# Side-chain changes in a minibinder against a Clostridiaceae RNA 2',3'-cyclic phosphodiesterase

The starting design was a 65-residue, three-helix minibinder modelled against an RNA 2',3'-cyclic phosphodiesterase from Clostridiaceae. All structures and effects on binding described here were computed, and none was measured in the laboratory.

Target sequence: MRIFITLKFDKSAREKLKTVQDIIKKNSERGRFKHIDNFHLTLKFLGEVEEETVELIYNDLLLELNEMKKFKLKIMGINAFGKEDIIRTIYLGVEGQKDMLYNLAAAVEKVAVKYGFKSERNYTPHVTIAQNVKLNKPFKILQEELCGFCIDNLIFDSVIIMKSEQIGNKRIYTPVKTIKLK

Starting binder sequence: MFTEEELEDILEDLIKFTKLVFGIPQDKQPTGDEAEQALGRFLFFNGLYTKENEKIFEEFIKERL

This is the structural model for those sequences.
């Protein structure tokens, strides 16, 4: 199974993210725009994982995160990277209780390395909203128009072990396990 | 299959992604190890992930970084 460990957005937050994405889409000749159900904040990418190992990771995460409290984040700051012709990725930054987020990511990392997955020494959270985008105006102009965008006071109370599958031309994310935070 | 030009284009974007996720300043280069750590996630979320592609880019990173 192709697995990553992630936070997800509630319906209200996903709708606000979609609003920003629609503004980008309106100013694009073409692009790949993440489906509203697929907006996420990755904690750890695992890659190909045996189902048995997913169960072991889940059980260890239940123990490791047992005392971890829910926390609040803000989503703000639109950025991009890629070539002038085709922007590879347009994404949003993360603010708020970042120490809680870093502690959560470190706990997830600790469990992942126990099962032989690569260690990532640094963690910088971001939210991808579009990929392979050809804009009809300079990104800097669009970035300035959106500089006031902020989704504030987002509560994150769950960590999800997510399966990713390619079904035809669609990328489908399916929750396999959910770990509630206190 | 990737042409050399396609490999170089994807590597350049991988370097930018690596700087993002590792918090590396714009005017610095990531190490080969940092790029390799970011590679699987980069390929996965860009719709390019296979074990074969990961090996191709691991070799290309070692060659260029």
């Amino acid at each position: 199974m192709r697995i990553f460990i992630t936070l997800k957005f509630d319906k209200s937050a996903r709708e606000k993210l979609k609003t920003v994405q629609d503004i980008i889409k309106k100013n694009s000749e073409r692009g790949r725009f993440k489906h509203i159900d697929n907006f996420h904040l990755t904690l750890k990418f695992l890659g190909e994982v045996e189902e048995e190992t997913v169960e072991l990771i889940y059980n260890d995460l239940l123990l490791e995160l047992n005392e971890m409290k829910k926390f609040k984040l803000k989503i703000m700051g639109i950025n991009a990277f890629g070539k002038e012709d085709i922007i590879r990725t347009i994404y949003l930054g993360v603010e708020g209780q970042k120490d809680m987020l870093y502690n959560l990511a470190a706990a997830v990392e600790k469990v992942a390395v126990k099962y032989g997955f690569k260690s990532e020494r640094n963690y910088t959270p971001h939210v991808t909203i579009a990929q392979n985008v050809k804009l009809n105006k300079p990104f800097k102009i669009l970035q300035e128009e959106l500089c006031g965008f902020c989704i504030d006071n987002l509560i994150f109370d769950s960590v999800i072990i997510m399966k990713s599958e390619q079904i035809g031309n669609k990328r489908i994310y399916t929750p396999v396990k959910t770990i509630k935070l206190k | 299959m990737f042409t050399e030009e396609e490999l170089e284009d994807i590597l350049e974007d991988l370097i930018k992604f690596t700087k993002l996720v590792f918090g590396i300043p714009q005017d610095k280069q990531p190490t080969g190890d940092e790029a390799e750590q970011a590679l699987g996630r980069f390929l996965f979320f860009n719709g390019l992930y296979t074990k074969e592609n990961e090996k191709i880019f691991e070799e290309f990173i070692k060659e260029r970084l």

On the binder's first helix, Asp9 and Asp13 formed salt bridges with target Lys83 and Arg88, respectively, while Lys16 and Phe17 lay against target Phe81. On the second, Arg41 paired with target Glu120, and Phe44 and Phe45 rested on a surface around target Phe4. Each new design was compared with the working design, the highest ranked up to that point. Changed residues always belong to the binder.

## The first two helices and the following loop

Changing Leu20 to Ile, in the first helix, raised predicted affinity greatly. Leucine had touched target Tyr91 and His126 and made a backbone hydrogen bond to Thr124, whereas isoleucine lay against target Phe81. Binder Asp9 and Asp13 each gained a second salt bridge, although Lys16 and Val21 each lost a hydrogen bond. The β-branched side chain may have favored a different seating of the helix. This became the working design.

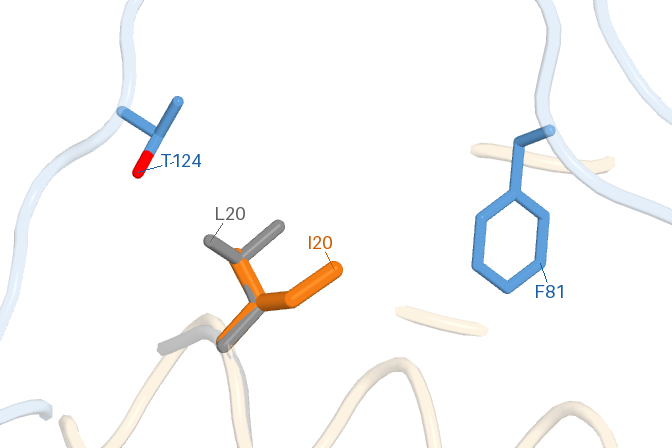
Leu20 to Ile near target Phe81 and Thr124, with the old binder overlaid on the new pose and the old side chain gray, the new one orange and target residues blue. These views use one predicted model apiece and draw its polar contacts as dashes; only those that persist from model to model count as bonds in the text.

A design combining Ile20 to Thr with Asn46 to Tyr, in the second helix, ranked far worse. The polar threonine lost the contact with target Phe81. Tyrosine made hydrogen bonds to target Arg32, Arg88 and Asn132, but gave up asparagine's bond to Thr89 and its contact with Phe81. Either change could have been responsible.

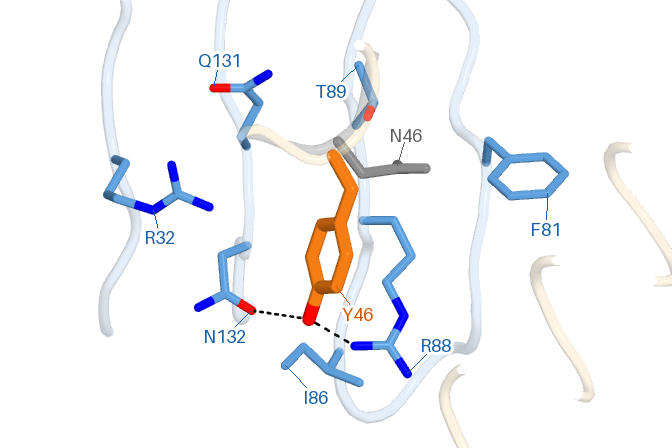
Asn46 to Tyr among target Arg32, Phe81, Arg88, Thr89 and Asn132.

With Asp13 to Leu and Tyr49 to Trp, predicted affinity fell sharply, and the binder could not be placed reliably. Leucine could not keep aspartate's salt bridges to target Lys83 and Arg88. Tryptophan enlarged a loop residue that had fitted against target Arg2 and Phe45. Their effects could not be separated.

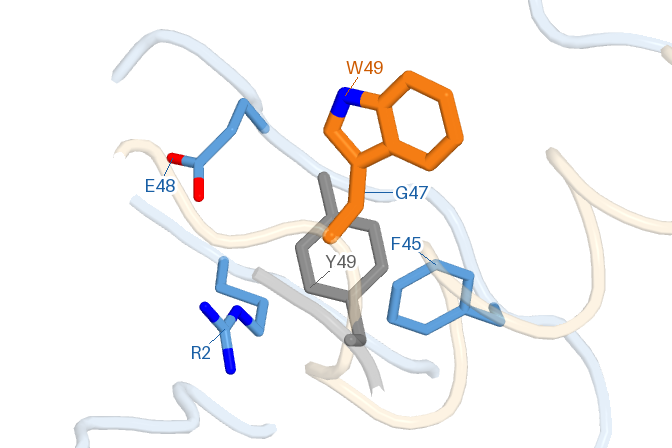
Tyr49 to Trp, overlaid on the earlier pose beside target Arg2, Phe45 and Glu48.

Lys16 to Tyr together with Gln37 to Trp was predicted to bind much worse, with no dependable binding mode. Lys16 had touched target Phe81, and Gln37, in the second helix, target Lys118. One or both rings may have been too bulky for sites held by flexible polar chains.

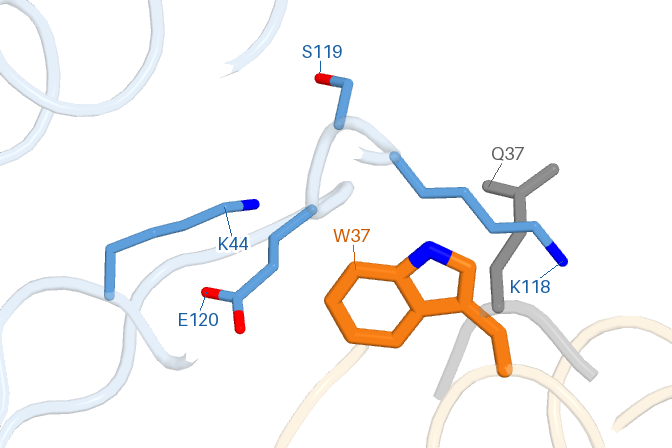
Gln37 to Trp near target Lys118, Ser119 and Glu120.

Changing Phe45 to Tyr lowered predicted affinity steeply and left the pose uncertain. In the working design, this ring sat among target Phe81, Thr89, Tyr91 and His126, with its backbone bonded to Thr89 and Gln131. The added hydroxyl probably found neither room nor a suitable partner there.

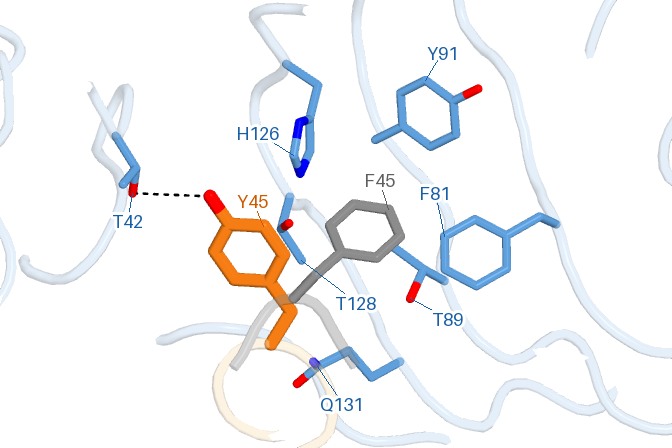
Phe45 to Tyr among target Phe81, Thr89, Tyr91 and His126.

The design with Phe17 to Thr ranked far worse and yielded no trustworthy complex. A short polar side chain presumably could not replace the aromatic contact between this first-helix residue and target Phe81.

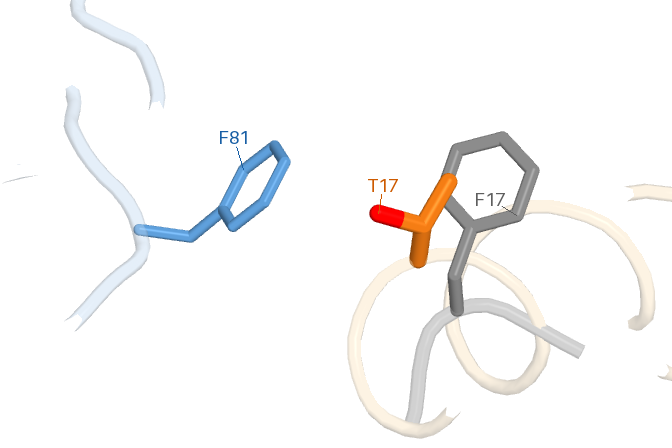
Phe17 to Thr beside target Phe81.

## Both ends of the first helix and the Glu120 loop

Pairing Ile10 to Tyr with Phe22 to Glu caused a large fall in predicted affinity, and the model settled on no clear arrangement. Ile10 had only grazed target Arg88, while Phe22 had rested on target Glu120 and Arg121. A new carboxylate beside Glu120 may have been repelled, though the tyrosine could also have contributed.

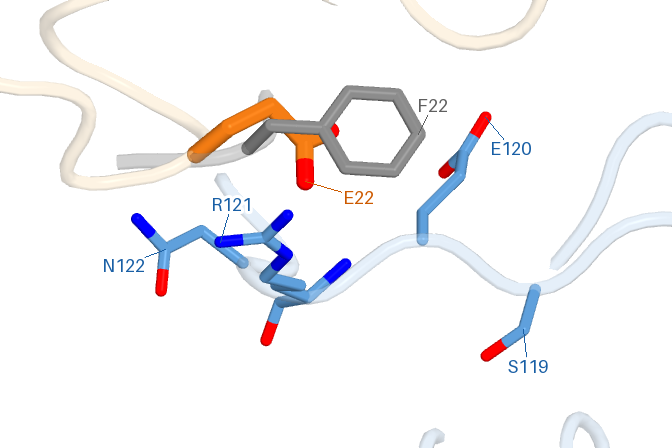
Phe22 to Glu, overlaid on the earlier pose near target Glu120, Arg121 and Asn122.

Val21 to Ala, made with Phe60 to Leu, was predicted to bind better. Alanine kept valine's contact with target Glu120 and its backbone-to-backbone hydrogen bond with Asn122, and added another with Arg121. Binder Gly47 also gained a backbone bond to target Arg32. The smaller side chain may have let the main chains approach more closely. Position 60, in the third helix, had no lasting target contact with either residue, but an indirect effect remained possible. Both changes entered the working design.

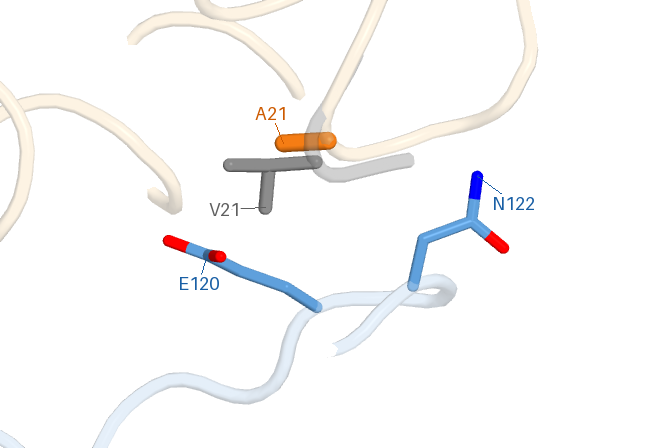
Val21 to Ala beside target Glu120 and Asn122.

When Phe17 was changed to Arg, predicted affinity dropped heavily and no reliable pose emerged. Arginine offered more reach than threonine, but neither had an aromatic ring, suggesting that target Phe81 favored a broad nonpolar partner.

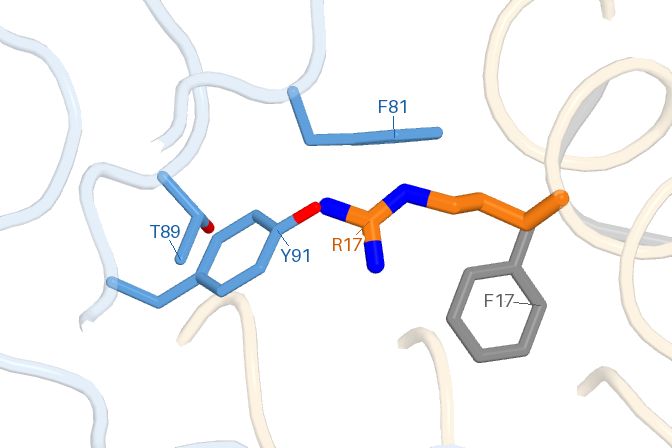
Phe17 to Arg, overlaid on the earlier pose near target Phe81, Thr89 and Tyr91.

Gly23 to Thr combined with Arg41 to Asn ranked much worse, with the binder's placement unresolved. The glycine, just beyond the first helix, had only brushed target Asn122, but may have allowed a turn that threonine resisted. Asparagine could not retain the salt bridge to target Glu120. Neither change was tested alone.

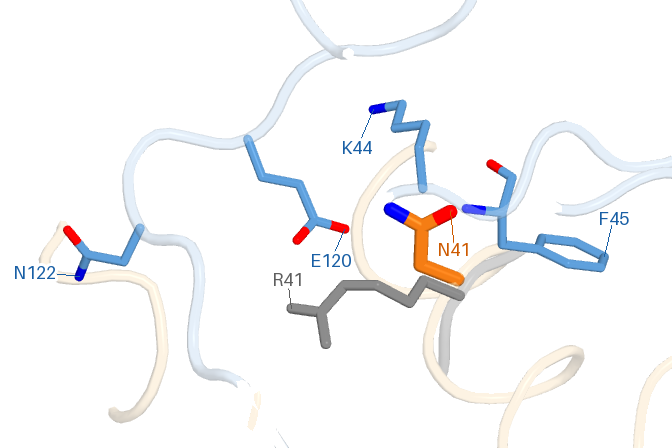
Arg41 to Asn, overlaid on the earlier pose near target Phe45 and Glu120.

Asp13 to Leu, this time alone, was predicted to bind far worse and again gave no credible pose. Aspartate had touched target Phe81 while pairing with both Lys83 and Arg88. Leucine might have suited the ring, but the two positive charges apparently mattered more.

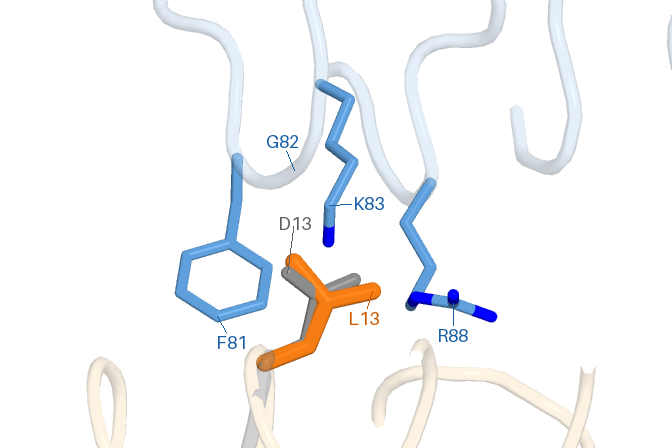
Asp13 to Leu, overlaid on the earlier pose beside target Phe81, Lys83 and Arg88.

## The second helix and its neighbors

Changing Gln37 to Ser raised predicted affinity, and serine was carried into the working design. Both residues lay against target Lys118, so the contacts did not explain the gain.

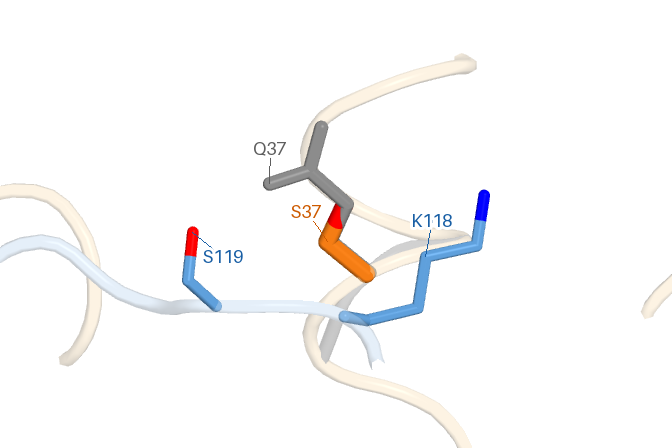
Gln37 to Ser beside target Lys118 and Ser119.

On its own, Asn46 to Tyr ranked far worse. Tyrosine still touched target Arg88 but lost asparagine's hydrogen bond to Thr89 and its contact with Phe81. Binder Asp13 and Phe42 also lost contact with Phe81, and Ala21 with Glu120, though Glu36 gained a backbone bond to target Lys118. The large ring probably disturbed a site suited to a compact amide.

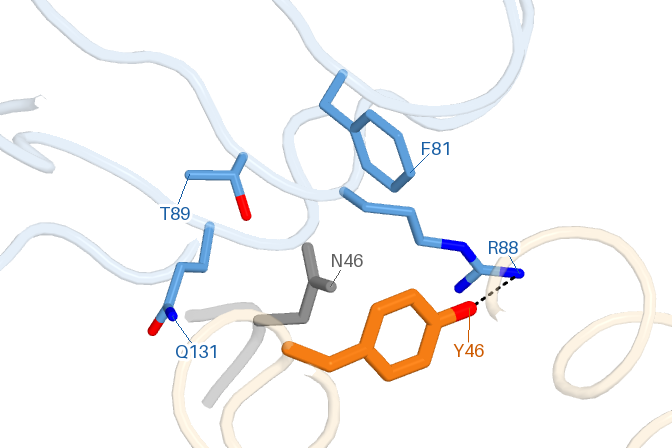
Asn46 to Tyr near target Phe81, Arg88 and Thr89.

Phe45 to Tyr, repeated in the current working design, again lowered predicted affinity greatly. This time a pose was obtained. The backbone bonds survived, but the ring touched target Thr42 and His126 and no longer reached Phe81, Thr89 or Tyr91. Neighboring binder Asn46 also lost Phe81, consistent with the hydroxyl displacing the ring from its pocket.

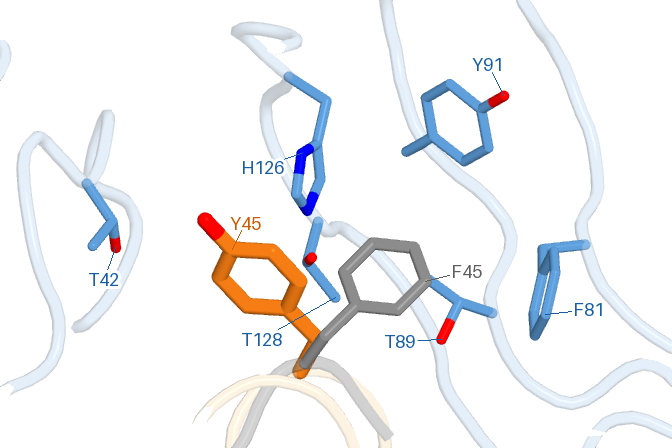
Phe45 to Tyr among target Thr42, Phe81, Thr89, Tyr91 and His126.

With Arg41 to Thr, predicted affinity was essentially unchanged, and arginine was retained. Threonine replaced the salt bridge to target Glu120 with a hydrogen bond and lost the contact with target Phe45. The binder's own Phe45 lost its backbone bond to Thr89. The positive charge thus seemed dispensable, at least when a polar link remained.

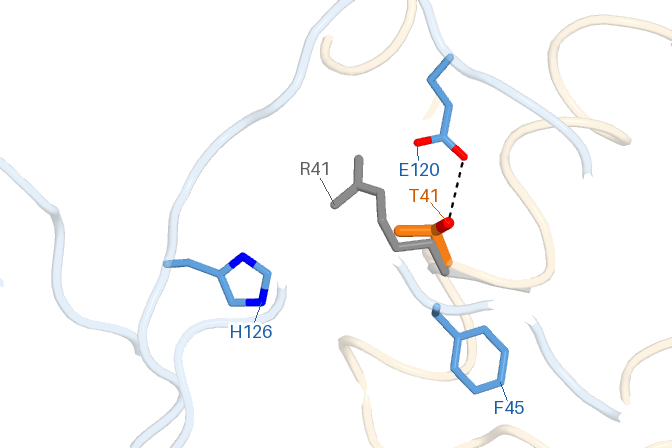
Arg41 to Thr near target Phe45 and Glu120.

A design carrying Phe22 to Asn and Arg41 to Ile was predicted to bind much worse. Asparagine left target Glu120 and only skimmed Arg121 and Asn122, while isoleucine touched Glu120 but offered it no polar partner. Binder Ala21 lost that residue too, and Asp9 lost both salt bridges. The cost could not be assigned to either change.

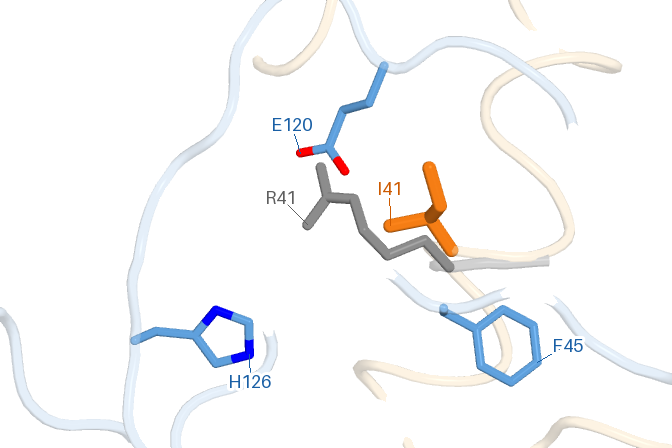
Arg41 to Ile near target Phe45, Glu120 and His126.

Phe45 to Arg produced a large fall in predicted affinity. Of the ring's contacts, only target His126 and the backbone bond to Gln131 remained, and binder Asn46 again lost Phe81. A flexible, charged chain appeared to fill this largely aromatic pocket poorly.

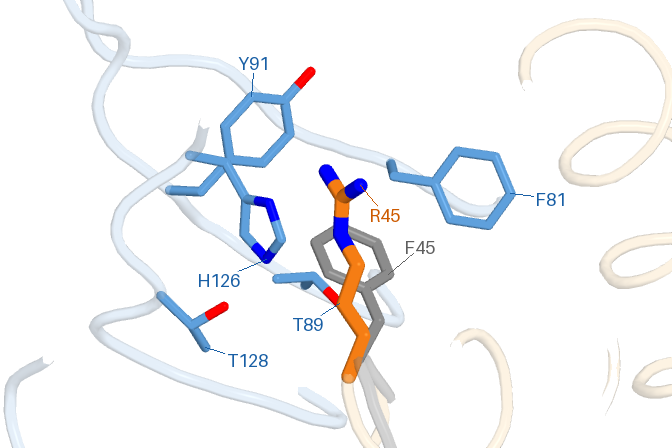
Phe45 to Arg among target Phe81, Thr89, Tyr91 and His126.

Changing Phe22 to Met ranked far worse. Methionine kept the contact with target Glu120 and added Asn122, yet binder Asp9 lost its salt bridge to Arg88 and Ser37 its contact with Lys118. The local contacts gave no clear cause, although the rigid ring may have helped position the helix.

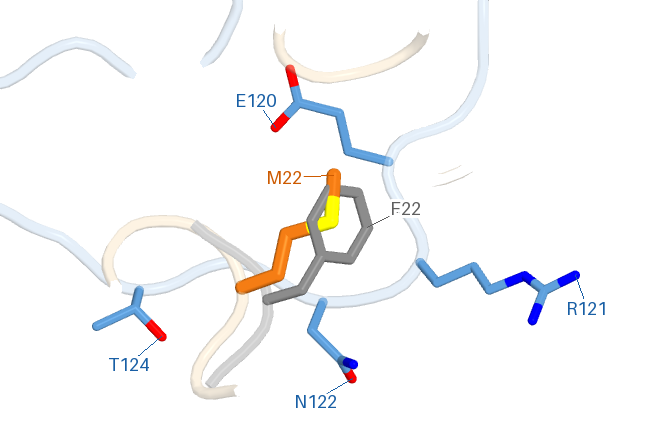
Phe22 to Met near target Glu120, Arg121 and Asn122, with the old binder overlaid on the new pose.

## What the target favors

The best design overall carried Leu20 to Ile, Val21 to Ala, Gln37 to Ser and Phe60 to Leu. It ranked far better than the start, and its interface was predicted with confidence.

Final binder sequence: MFTEEELEDILEDLIKFTKIAFGIPQDKQPTGDEAESALGRFLFFNGLYTKENEKIFEELIKERL

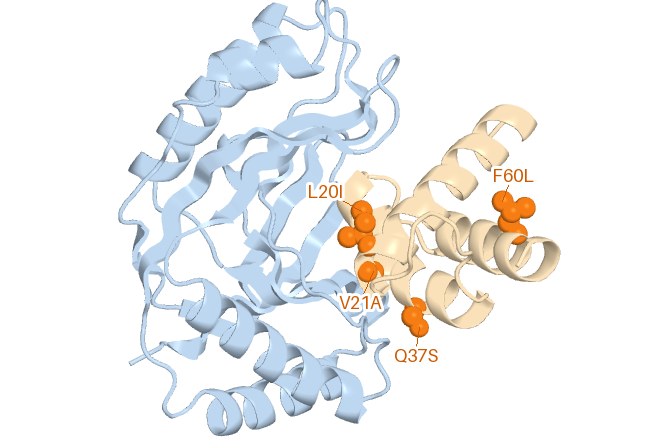
The final complex, with the target pale blue, the binder pale orange and side chains differing from the start shown as orange spheres.

The predictions favored an aromatic core around target Phe81, with binder Phe17 against that ring and Phe45 in the pocket it formed with Thr89, Tyr91 and His126. Beside this core, they favored a compact Asn46 bonded to target Thr89 and an acidic Asp13 facing Lys83 and Arg88, accompanied by Asp9.

Along the target loop from Lys118 to Asn122, the preferred binder residues were isoleucine at 20, phenylalanine at 22 and serine at 37. Alanine at 21 was favored only as tested, alongside Leu60. Position 41 accepted either arginine or threonine as a polar partner for target Glu120.

The changes to avoid, by these predictions, were polar or charged replacements for Phe17 and Phe45, even a single added hydroxyl at 45, along with leucine at 13, tyrosine at 46 and methionine at 22.